The target is an S1 motif domain-containing protein from unclassified Streptomyces, possibly shown as one domain of a longer chain.

Target sequence: MFRNHQELDVTVIAVASVGSRVEVDGETGFIDQVKHPSWWDENCPPPEAGDRLHVVVLDASREEPRFSALQRDIDMGRHLRDTEARDHPGRAGTAPQKAGSGGSPHMDSSPAAELQIHSVEDGGATPAVCIVRCMGGVVRTGQRFTTPPAVAVTGDPVLLSLDWIKCYERTVDFIHPPWNAKVGLSGSGVNSLTRGIILTALADEGP

Starting binder, a nanobody, numbered sequentially along the chain: EVQLVESGGGLVQAGGSLRLSCVASGIDITYISMAWYRQPPGNERDWVATIHGRLLAYADSVKGRFTVSRDNAKNTLYLQMNSLEPEDTATYYCWDHDNLIWGQGTLVTVSS

A model of the two together, with the target as the first chain:
Amino acid sequence: MFRNHQELDVTVIAVASVGSRVEVDGETGFIDQVKHPSWWDENCPPPEAGDRLHVVVLDASREEPRFSALQRDIDMGRHLRDTEARDHPGRAGTAPQKAGSGGSPHMDSSPAAELQIHSVEDGGATPAVCIVRCMGGVVRTGQRFTTPPAVAVTGDPVLLSLDWIKCYERTVDFIHPPWNAKVGLSGSGVNSLTRGIILTALADEGP
Amino acid sequence: EVQLVESGGGLVQAGGSLRLSCVASGIDITYISMAWYRQPPGNERDWVATIHGRLLAYADSVKGRFTVSRDNAKNTLYLQMNSLEPEDTATYYCWDHDNLIWGQGTLVTVSS
């Protein structure tokens, strides 16, 4: 049985367009295409069946465990085993990250930031937890969002606040295309969110 | 320590071209996601372009005119800017998404 952050050597047994199935000790796992060096480094050949790869366990809880062959993920796994309290894999970041000082007044409308709802992970939570994809612009914590008029069928404005953004295990202050991220959303209309809805950031509006 | 240093900004006439460079030190850019941002005078920083492995993405306002690329041997991210317009006037920053590091910025001024 695999444990998160465990390092092991695996053999590629099948390659698909979205990643590679691998095997170790009679058990199978999966390496997403973005978790193989060839996604990033044009000089790295794509994976082939029979390849031996050194990997780290990203998620042992899935029916087919997820691994990474990226050195940065291996290094992070070592760090998490060596320096944090044992058995806290996937613990939310302990220090919020702030990028830039974006407190300027809005002078004119920037291209509107857009998020697409990929899934609602916990719609009953406060804030509701969703997986989203940034479709355009820069999406920042603290921004307010609305839906297209067709979604706002009640006539009341849909007004959502973006409470936080997480990329994997890190809380971040903003994202841009093409990132997927986990987010907390709160406000009017949050219970109507479903897969495929596009949220658009509100421009500067009066009180 | 990771550092990002932009260069290549300057004054250019509308319709002209510039190439910005962002040289990284202290990290290998091959395996990280990077982006270009710009801050027009009096406005917030806006996203311009992203390189995320094999995936490139561009803001609508620059598609077809700007190209993001990198040279891994030089550990340098580039932004080729063609058909420049006065609205492209801004301080341009490179961004390391994985280490959350900004460069210092380089000013581009596009005159009519």

All structures and binding effects discussed here are computed predictions; none has been measured in a laboratory.

The starting binder is the first template. The first variant carries three edits: valine in place of Ala35, tyrosine in place of Leu55 and phenylalanine in place of Leu100. In the template, the binder's Ala35 rests against the target's His176, Leu55 lies on the target's Trp39 and Pro178, and Leu100 only grazes Gln97 and Val172 of the target. Within the binder, the combined change is predicted to decrease its affinity for the target, so the template stays as it was. The model gives no reliable placement for the variant, and its new contacts are unknown. All three new side chains are larger than the ones they replace, so crowding is a plausible cause, but the result can't be assigned to any one of them.

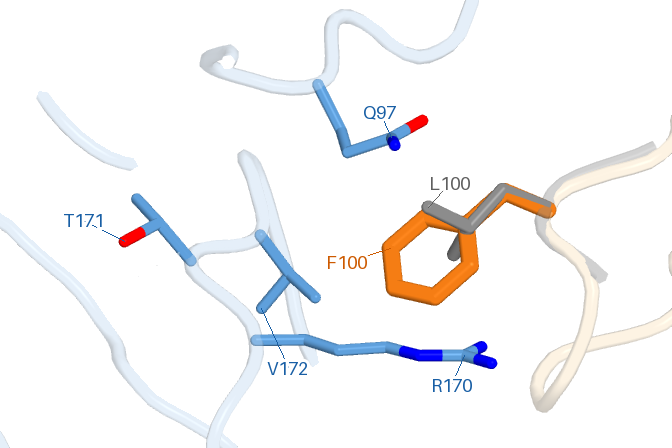
Phenylalanine in place of the binder's Leu100, laid onto the template's pose, with the old side chain in gray, the new one in orange and the target's Gln97, Arg170, Thr171 and Val172 in blue. Only one of the repeated predictions is pictured each time, with dashes for its possible hydrogen bonds; the text counts only contacts that most of the models share.

Next come glycine in place of Tyr31 and glutamate in place of Ala35. The binder's Tyr31 packs against the target's Pro37, Trp40 and Asp41 and also hydrogen-bonds to Asp41, while Ala35 sits on His176 of the target. The pair of edits is predicted to weaken binding to the target, and the template is kept. Again the variant has no pose that can be trusted. Glycine has no side chain to replace the tyrosine's contacts, which probably costs something, though the glutamate could be just as much to blame.

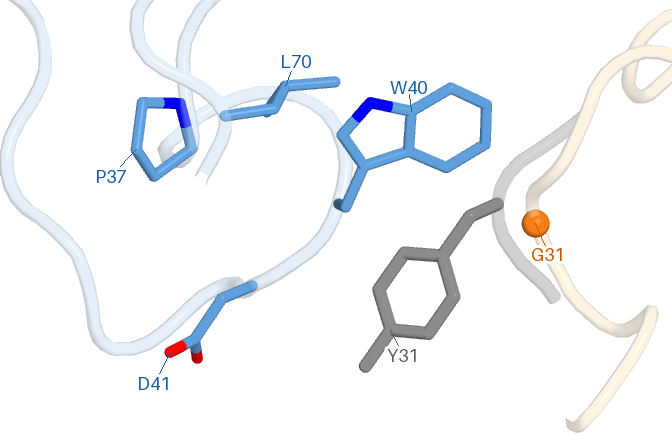
Glycine in place of the binder's Tyr31, with the target's Pro37, Trp40, Asp41 and Leu70.

A single edit follows: glutamine in place of Arg54. This arginine lies over the target's Trp39, and the two residues also share a hydrogen bond between their backbones. If glutamine goes in here, the template is predicted to remain the better binder of the target. Because this edit stands alone, the loss belongs to it. The modelled pose is too uncertain to show what glutamine touches, but glutamine is shorter than arginine and carries no charge, so it probably covers the tryptophan less well.

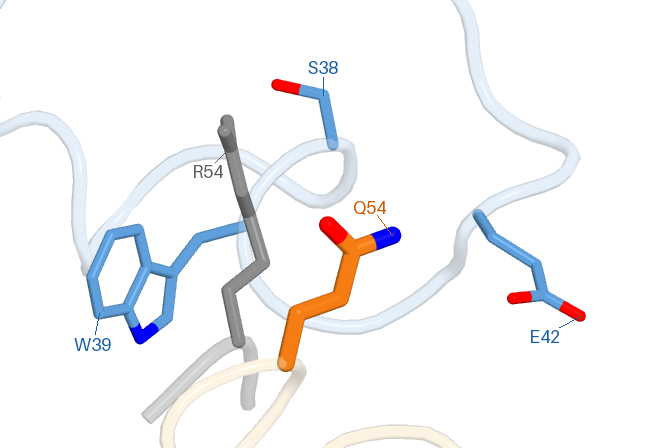
Glutamine in place of the binder's Arg54, laid onto the template's pose, with the target's Ser38, Trp39 and Glu42.

The binder is now changed by tryptophan in place of Tyr31, the residue that packs on the target's Pro37, Trp40 and Asp41 and hydrogen-bonds to Asp41. What follows for binding is a predicted enhancement, and this variant becomes the template. Trp31 packs on the same three target residues. The hydrogen bond to Asp41 is gone, and the backbone of Trp31 now hydrogen-bonds to the target's Arg72. Elsewhere, the binder's Trp47 lets go of the target's Val138. The likeliest reason for the gain is the larger aromatic surface, which seems to be worth more here than the tyrosine's hydrogen bond.

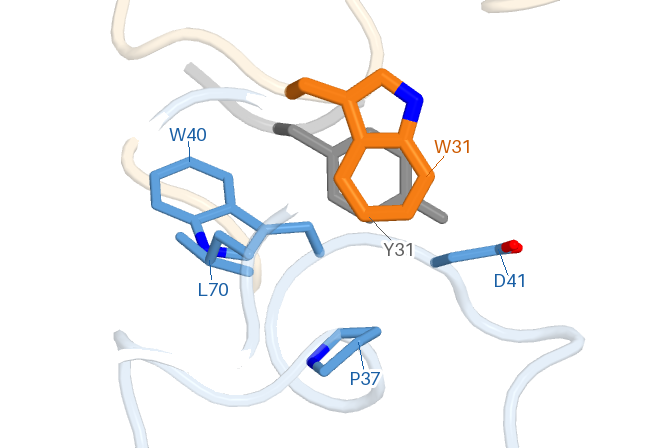
Tryptophan in place of the binder's Tyr31, with the target's Pro37, Trp40, Asp41 and Leu70.

Beside it in the chain, valine in place of Ile32 is a small trim to a side chain that makes only light contact with the target's Trp40 and Arg72. Predicted affinity for the target after this edit: essentially unchanged, so the template stays. Val32 touches the same two target residues just as lightly, although the binder as a whole settles in a somewhat different pose. Swapping one small greasy side chain for another at a light contact would be expected to matter little.

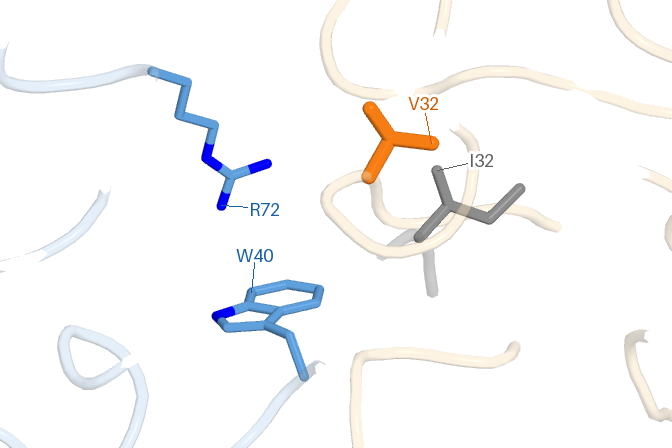
Valine in place of the binder's Ile32, with the target's Trp40 and Arg72.

Two neighbors change together in the next variant: glutamate in place of Trp31 and glutamine in place of Ile32. In the template, Trp31 packs on the target's Pro37, Trp40 and Asp41 with its backbone bonded to Arg72, and Ile32 lightly touches Trp40 and Arg72. Within the binder, this double change is predicted to decrease its affinity for the target by a large margin, and the template holds. No dependable pose comes with it. Glutamate loses the aromatic surface and brings a negative charge close to the target's Asp41, which is also negative, so repulsion may contribute. The share due to glutamine is unknown.

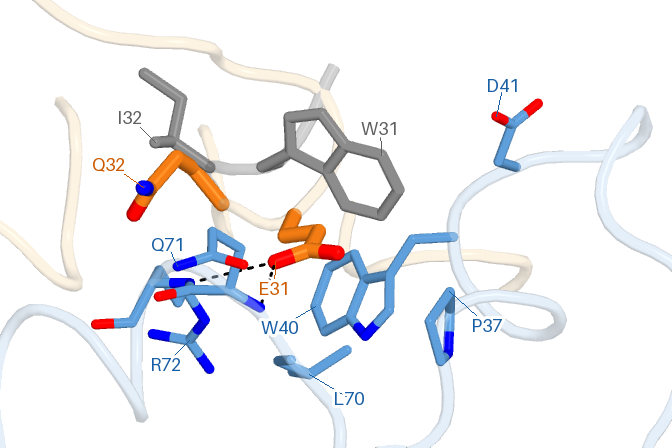
Glutamate in place of the binder's Trp31 and glutamine in place of its Ile32, with the target's Pro37, Trp40, Asp41, Leu70, Gln71 and Arg72.

Another variant trims three side chains: glycine in place of Arg54, glycine in place of Asp98 and alanine in place of Leu100. In the template, the side chain of Arg54 hydrogen-bonds to the backbone of the target's Ser38 and packs on Trp39, Asp98 forms a salt bridge with the target's Arg72, and Leu100 brushes Val172. Together the edits are predicted to weaken binding to the target severely, and the template is unchanged. The model can't place this variant with confidence. Removing two charged side chains that both engage the target is a reasonable explanation, but the set doesn't show which loss matters most.

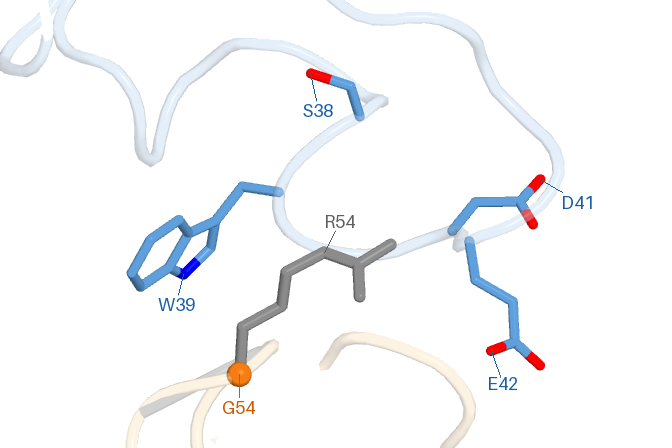
Glycine in place of the binder's Arg54, laid onto the template's pose, with the target's Ser38, Trp39, Asp41 and Glu42.

Consider next phenylalanine in place of Ser33 together with tryptophan in place of Ala57. The small Ser33 packs on the target's Trp179, and Ala57 just meets Pro177. If both edits go ahead, the template is predicted to be the better binder of the target by far, and it is retained. Where the new rings would lie is not resolved. Both edits put a bulky ring where a small side chain sat close to the target, so a clash at either site could account for the drop.

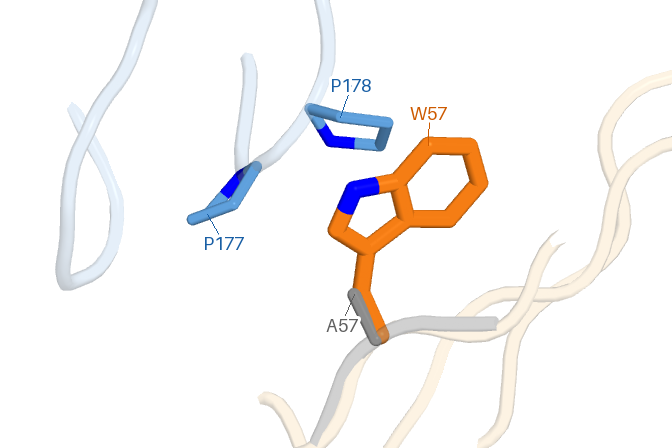
Tryptophan in place of the binder's Ala57, laid onto the template's pose, with the target's Pro177 and Pro178.

The binder is then changed by leucine in place of Ile32, serine in place of Gly53 and phenylalanine in place of Leu55. Ile32 has its light contact with the target's Trp40 and Arg72, Gly53 skims Trp39 and Trp40, and Leu55 packs on Trp39 and Pro178. What follows for binding is a large predicted impairment, and the template carries on. With no trustworthy pose, the cause stays open. Phenylalanine is bulkier than leucine and may not fit between the target's Trp39 and Pro178, but the other two edits can't be cleared.

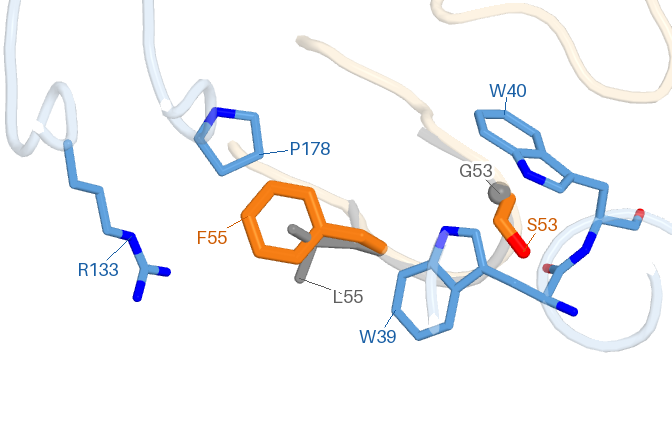
Phenylalanine in place of the binder's Leu55 and serine in place of its Gly53, laid onto the template's pose, with the target's Trp39, Trp40, Arg133 and Pro178.

Position 57 now changes alone, with glutamate in place of Ala57, which has only a slight contact with the target's Pro177. Predicted affinity for the target after this edit: reduced, and the template stays. The new side chain has no settled position in the model, and so slight an original contact does not explain the loss.

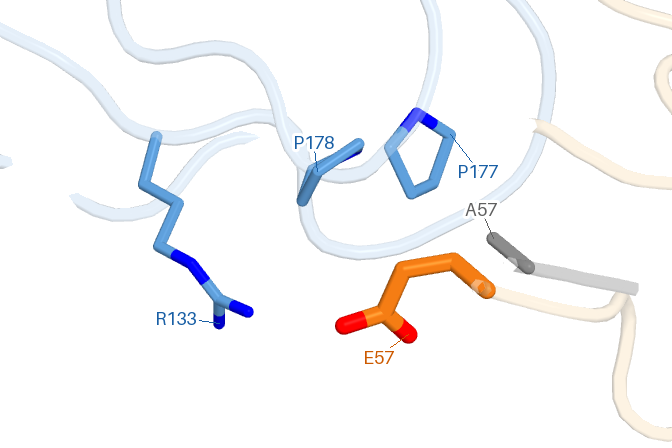
Glutamate in place of the binder's Ala57, with the target's Arg133, Pro177 and Pro178.

The next pair is isoleucine in place of Thr30 and glutamine in place of His52. Thr30 packs on the target's Asp41. His52 packs on Val34, Trp40 and Trp179 and hydrogen-bonds to Trp39 through both its backbone and its side chain. Within the binder, the paired change is predicted to increase its affinity for the target, and the variant becomes the template. Yet the edited positions touch less than before: Ile30 only skims Trp40, while Gln52 packs on Trp40 and keeps the backbone hydrogen bond to Trp39. The whole pose shifts, however. The binder's Ala35 now packs on the target's His176, Tyr37 hydrogen-bonds to that same histidine, and Glu44 forms a salt bridge with Arg140. The gain may therefore come from this resettling, and the two edits can't be credited separately.

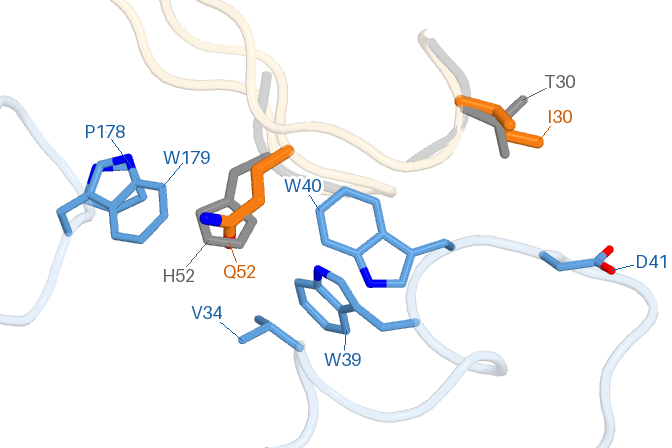
Glutamine in place of the binder's His52 and isoleucine in place of its Thr30, with the target's Val34, Trp39, Trp40, Asp41, Pro178 and Trp179.

Two adjacent residues follow: glycine in place of Asp98 and serine in place of Asn99. Asp98 packs on the target's Arg72, forms a salt bridge with it, and hydrogen-bonds to Arg170 through its backbone. Asn99 has no steady contact with the target. This pair is predicted to weaken binding to the target greatly, so the template remains. The variant's pose is unreliable. The probable reason is that glycine has no negative charge to pair with Arg72, though serine's part was not tested separately.

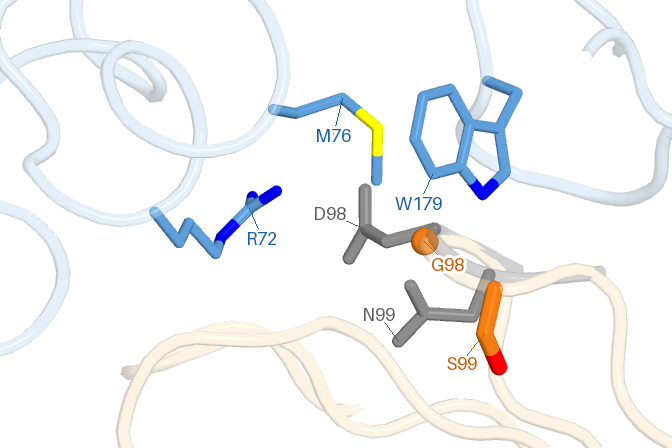
Glycine in place of the binder's Asp98 and serine in place of its Asn99, laid onto the template's pose, with the target's Arg72, Met76 and Trp179.

Three edits come together next: asparagine in place of Asp28, valine in place of Ile32 and glutamate in place of Ala57. In the current template, neither Asp28 nor Ala57 has a steady contact with the target, and Ile32 still only grazes Trp40 and Arg72. If these edits go ahead, the template is predicted to be outperformed as a binder of the target, and the variant takes its place. Asn28 still touches nothing steadily, and Val32 keeps the same light contacts. Glu57 now packs on the target's Pro178, the one new contact among the edited positions, and this may help. On an earlier template, though, the same glutamate alone was predicted to hurt, so its effect seems to depend on the surrounding design.

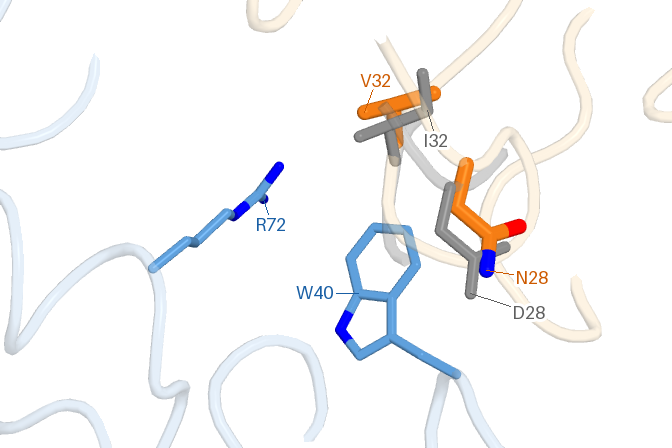
Valine in place of the binder's Ile32 and asparagine in place of its Asp28, with the target's Trp40 and Arg72.

The binder is changed by tyrosine in place of Trp31, histidine in place of Gln52 and glutamine in place of His97. Trp31 packs on the target's Pro37, Trp40 and Asp41 with its backbone bonded to Arg72. Gln52 packs on Trp40 and bonds to Trp39 through its backbone, and His97 packs on Ile175, His176 and Trp179. What follows for binding is a strong predicted impairment, and the template is kept. Here the new contacts are visible. Tyr31 keeps its backbone bond but loses Asp41. His52 packs on Trp40, Pro178 and Trp179 but gives up the bond to Trp39. Gln97 loses Ile175, while its side chain gains a hydrogen bond to the backbone of Phe174. The binder's Glu44 also gains contact with the target's Lys98. Less aromatic surface at positions 31 and 97 may be part of the cause, but these mixed changes don't fully explain so large a drop.

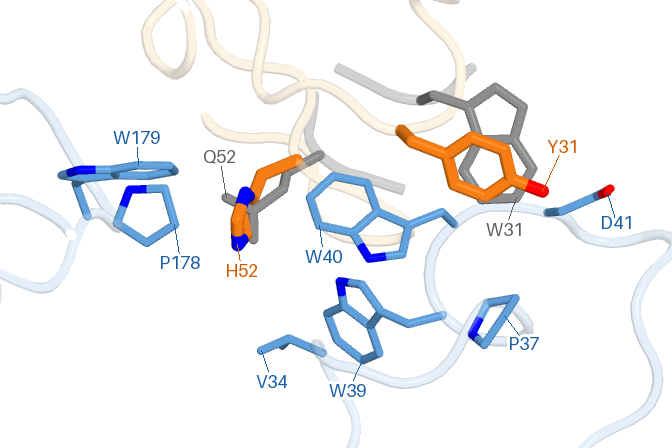
Histidine in place of the binder's Gln52 and tyrosine in place of its Trp31, with the target's Val34, Pro37, Trp39, Trp40, Asp41, Pro178 and Trp179.

Another triple variant has methionine in place of Trp31, serine in place of Arg54 and tyrosine in place of Asn99. Trp31 has the contacts just described, Arg54 now only skims the target's Ser38 and Trp39, and Asn99 touches nothing steadily. Predicted affinity for the target after these edits: greatly reduced, leaving the template in place. The pose is not well defined. Methionine is greasy but not aromatic, so it may be a poor stand-in for tryptophan beside the target's Trp40; the other two edits may also contribute.

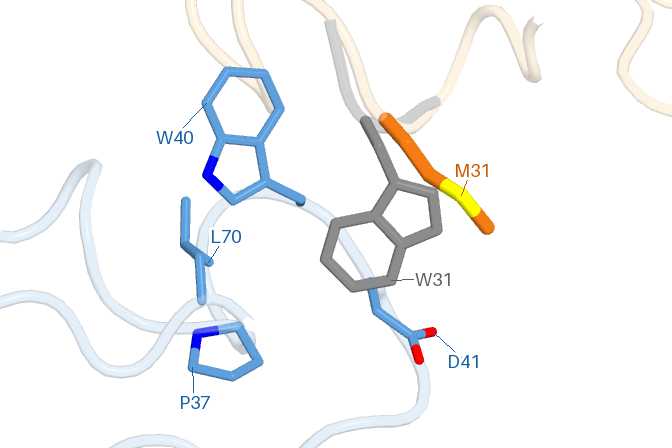
Methionine in place of the binder's Trp31, laid onto the template's pose, with the target's Pro37, Trp40, Asp41 and Leu70.

The best design overall is therefore the variant that brought in Asn28, Val32 and Glu57, on top of Ile30, Trp31 and Gln52 from earlier steps. It is predicted to bind far better than the starting binder.

Final binder sequence: EVQLVESGGGLVQAGGSLRLSCVASGINIIWVSMAWYRQPPGNERDWVATIQGRLLEYADSVKGRFTVSRDNAKNTLYLQMNSLEPEDTATYYCWDHDNLIWGQGTLVTVSS

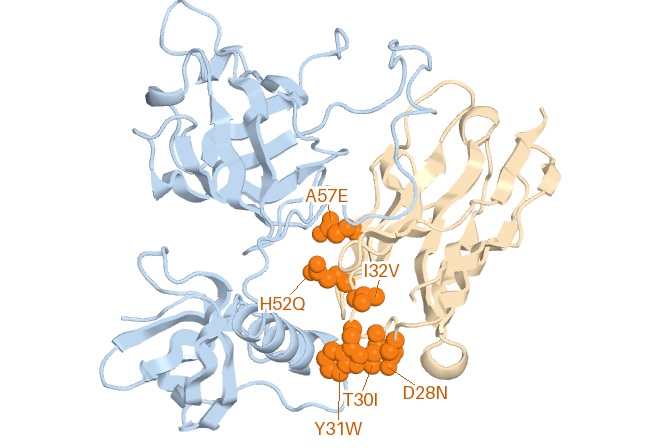
The whole final complex, with the target in pale blue, the binder in pale orange and the side chains that differ from the starting binder shown as orange spheres.

What does this target want from a binder? The predictions favor a large aromatic side chain at position 31, against the target's Pro37 and Trp40. Tryptophan beats tyrosine there when tested alone, and glycine, glutamate and methionine all appear in losing combinations. They also favor a negative charge at position 98 to pair with the target's Arg72, since both variants with glycine there fall far behind, though each carried other edits.

Arginine suits position 54: glutamine alone is predicted to be worse. Near the target's Trp39, Trp179, His176 and Pro178, compact side chains look safest, namely Ser33, Ala35 and Leu55. Larger replacements at these positions appear only in losing sets, so that advice is tentative. His97 also looks worth keeping, on similarly shared evidence.

Position 32 accepts isoleucine or valine about equally. Gln52 and Glu57 belong to the best design, but their value appears tied to its other edits. Above all, the predictions advise against giving up the aromatic surface at 31 or the charge at 98, and against adding bulk where a small side chain already fits.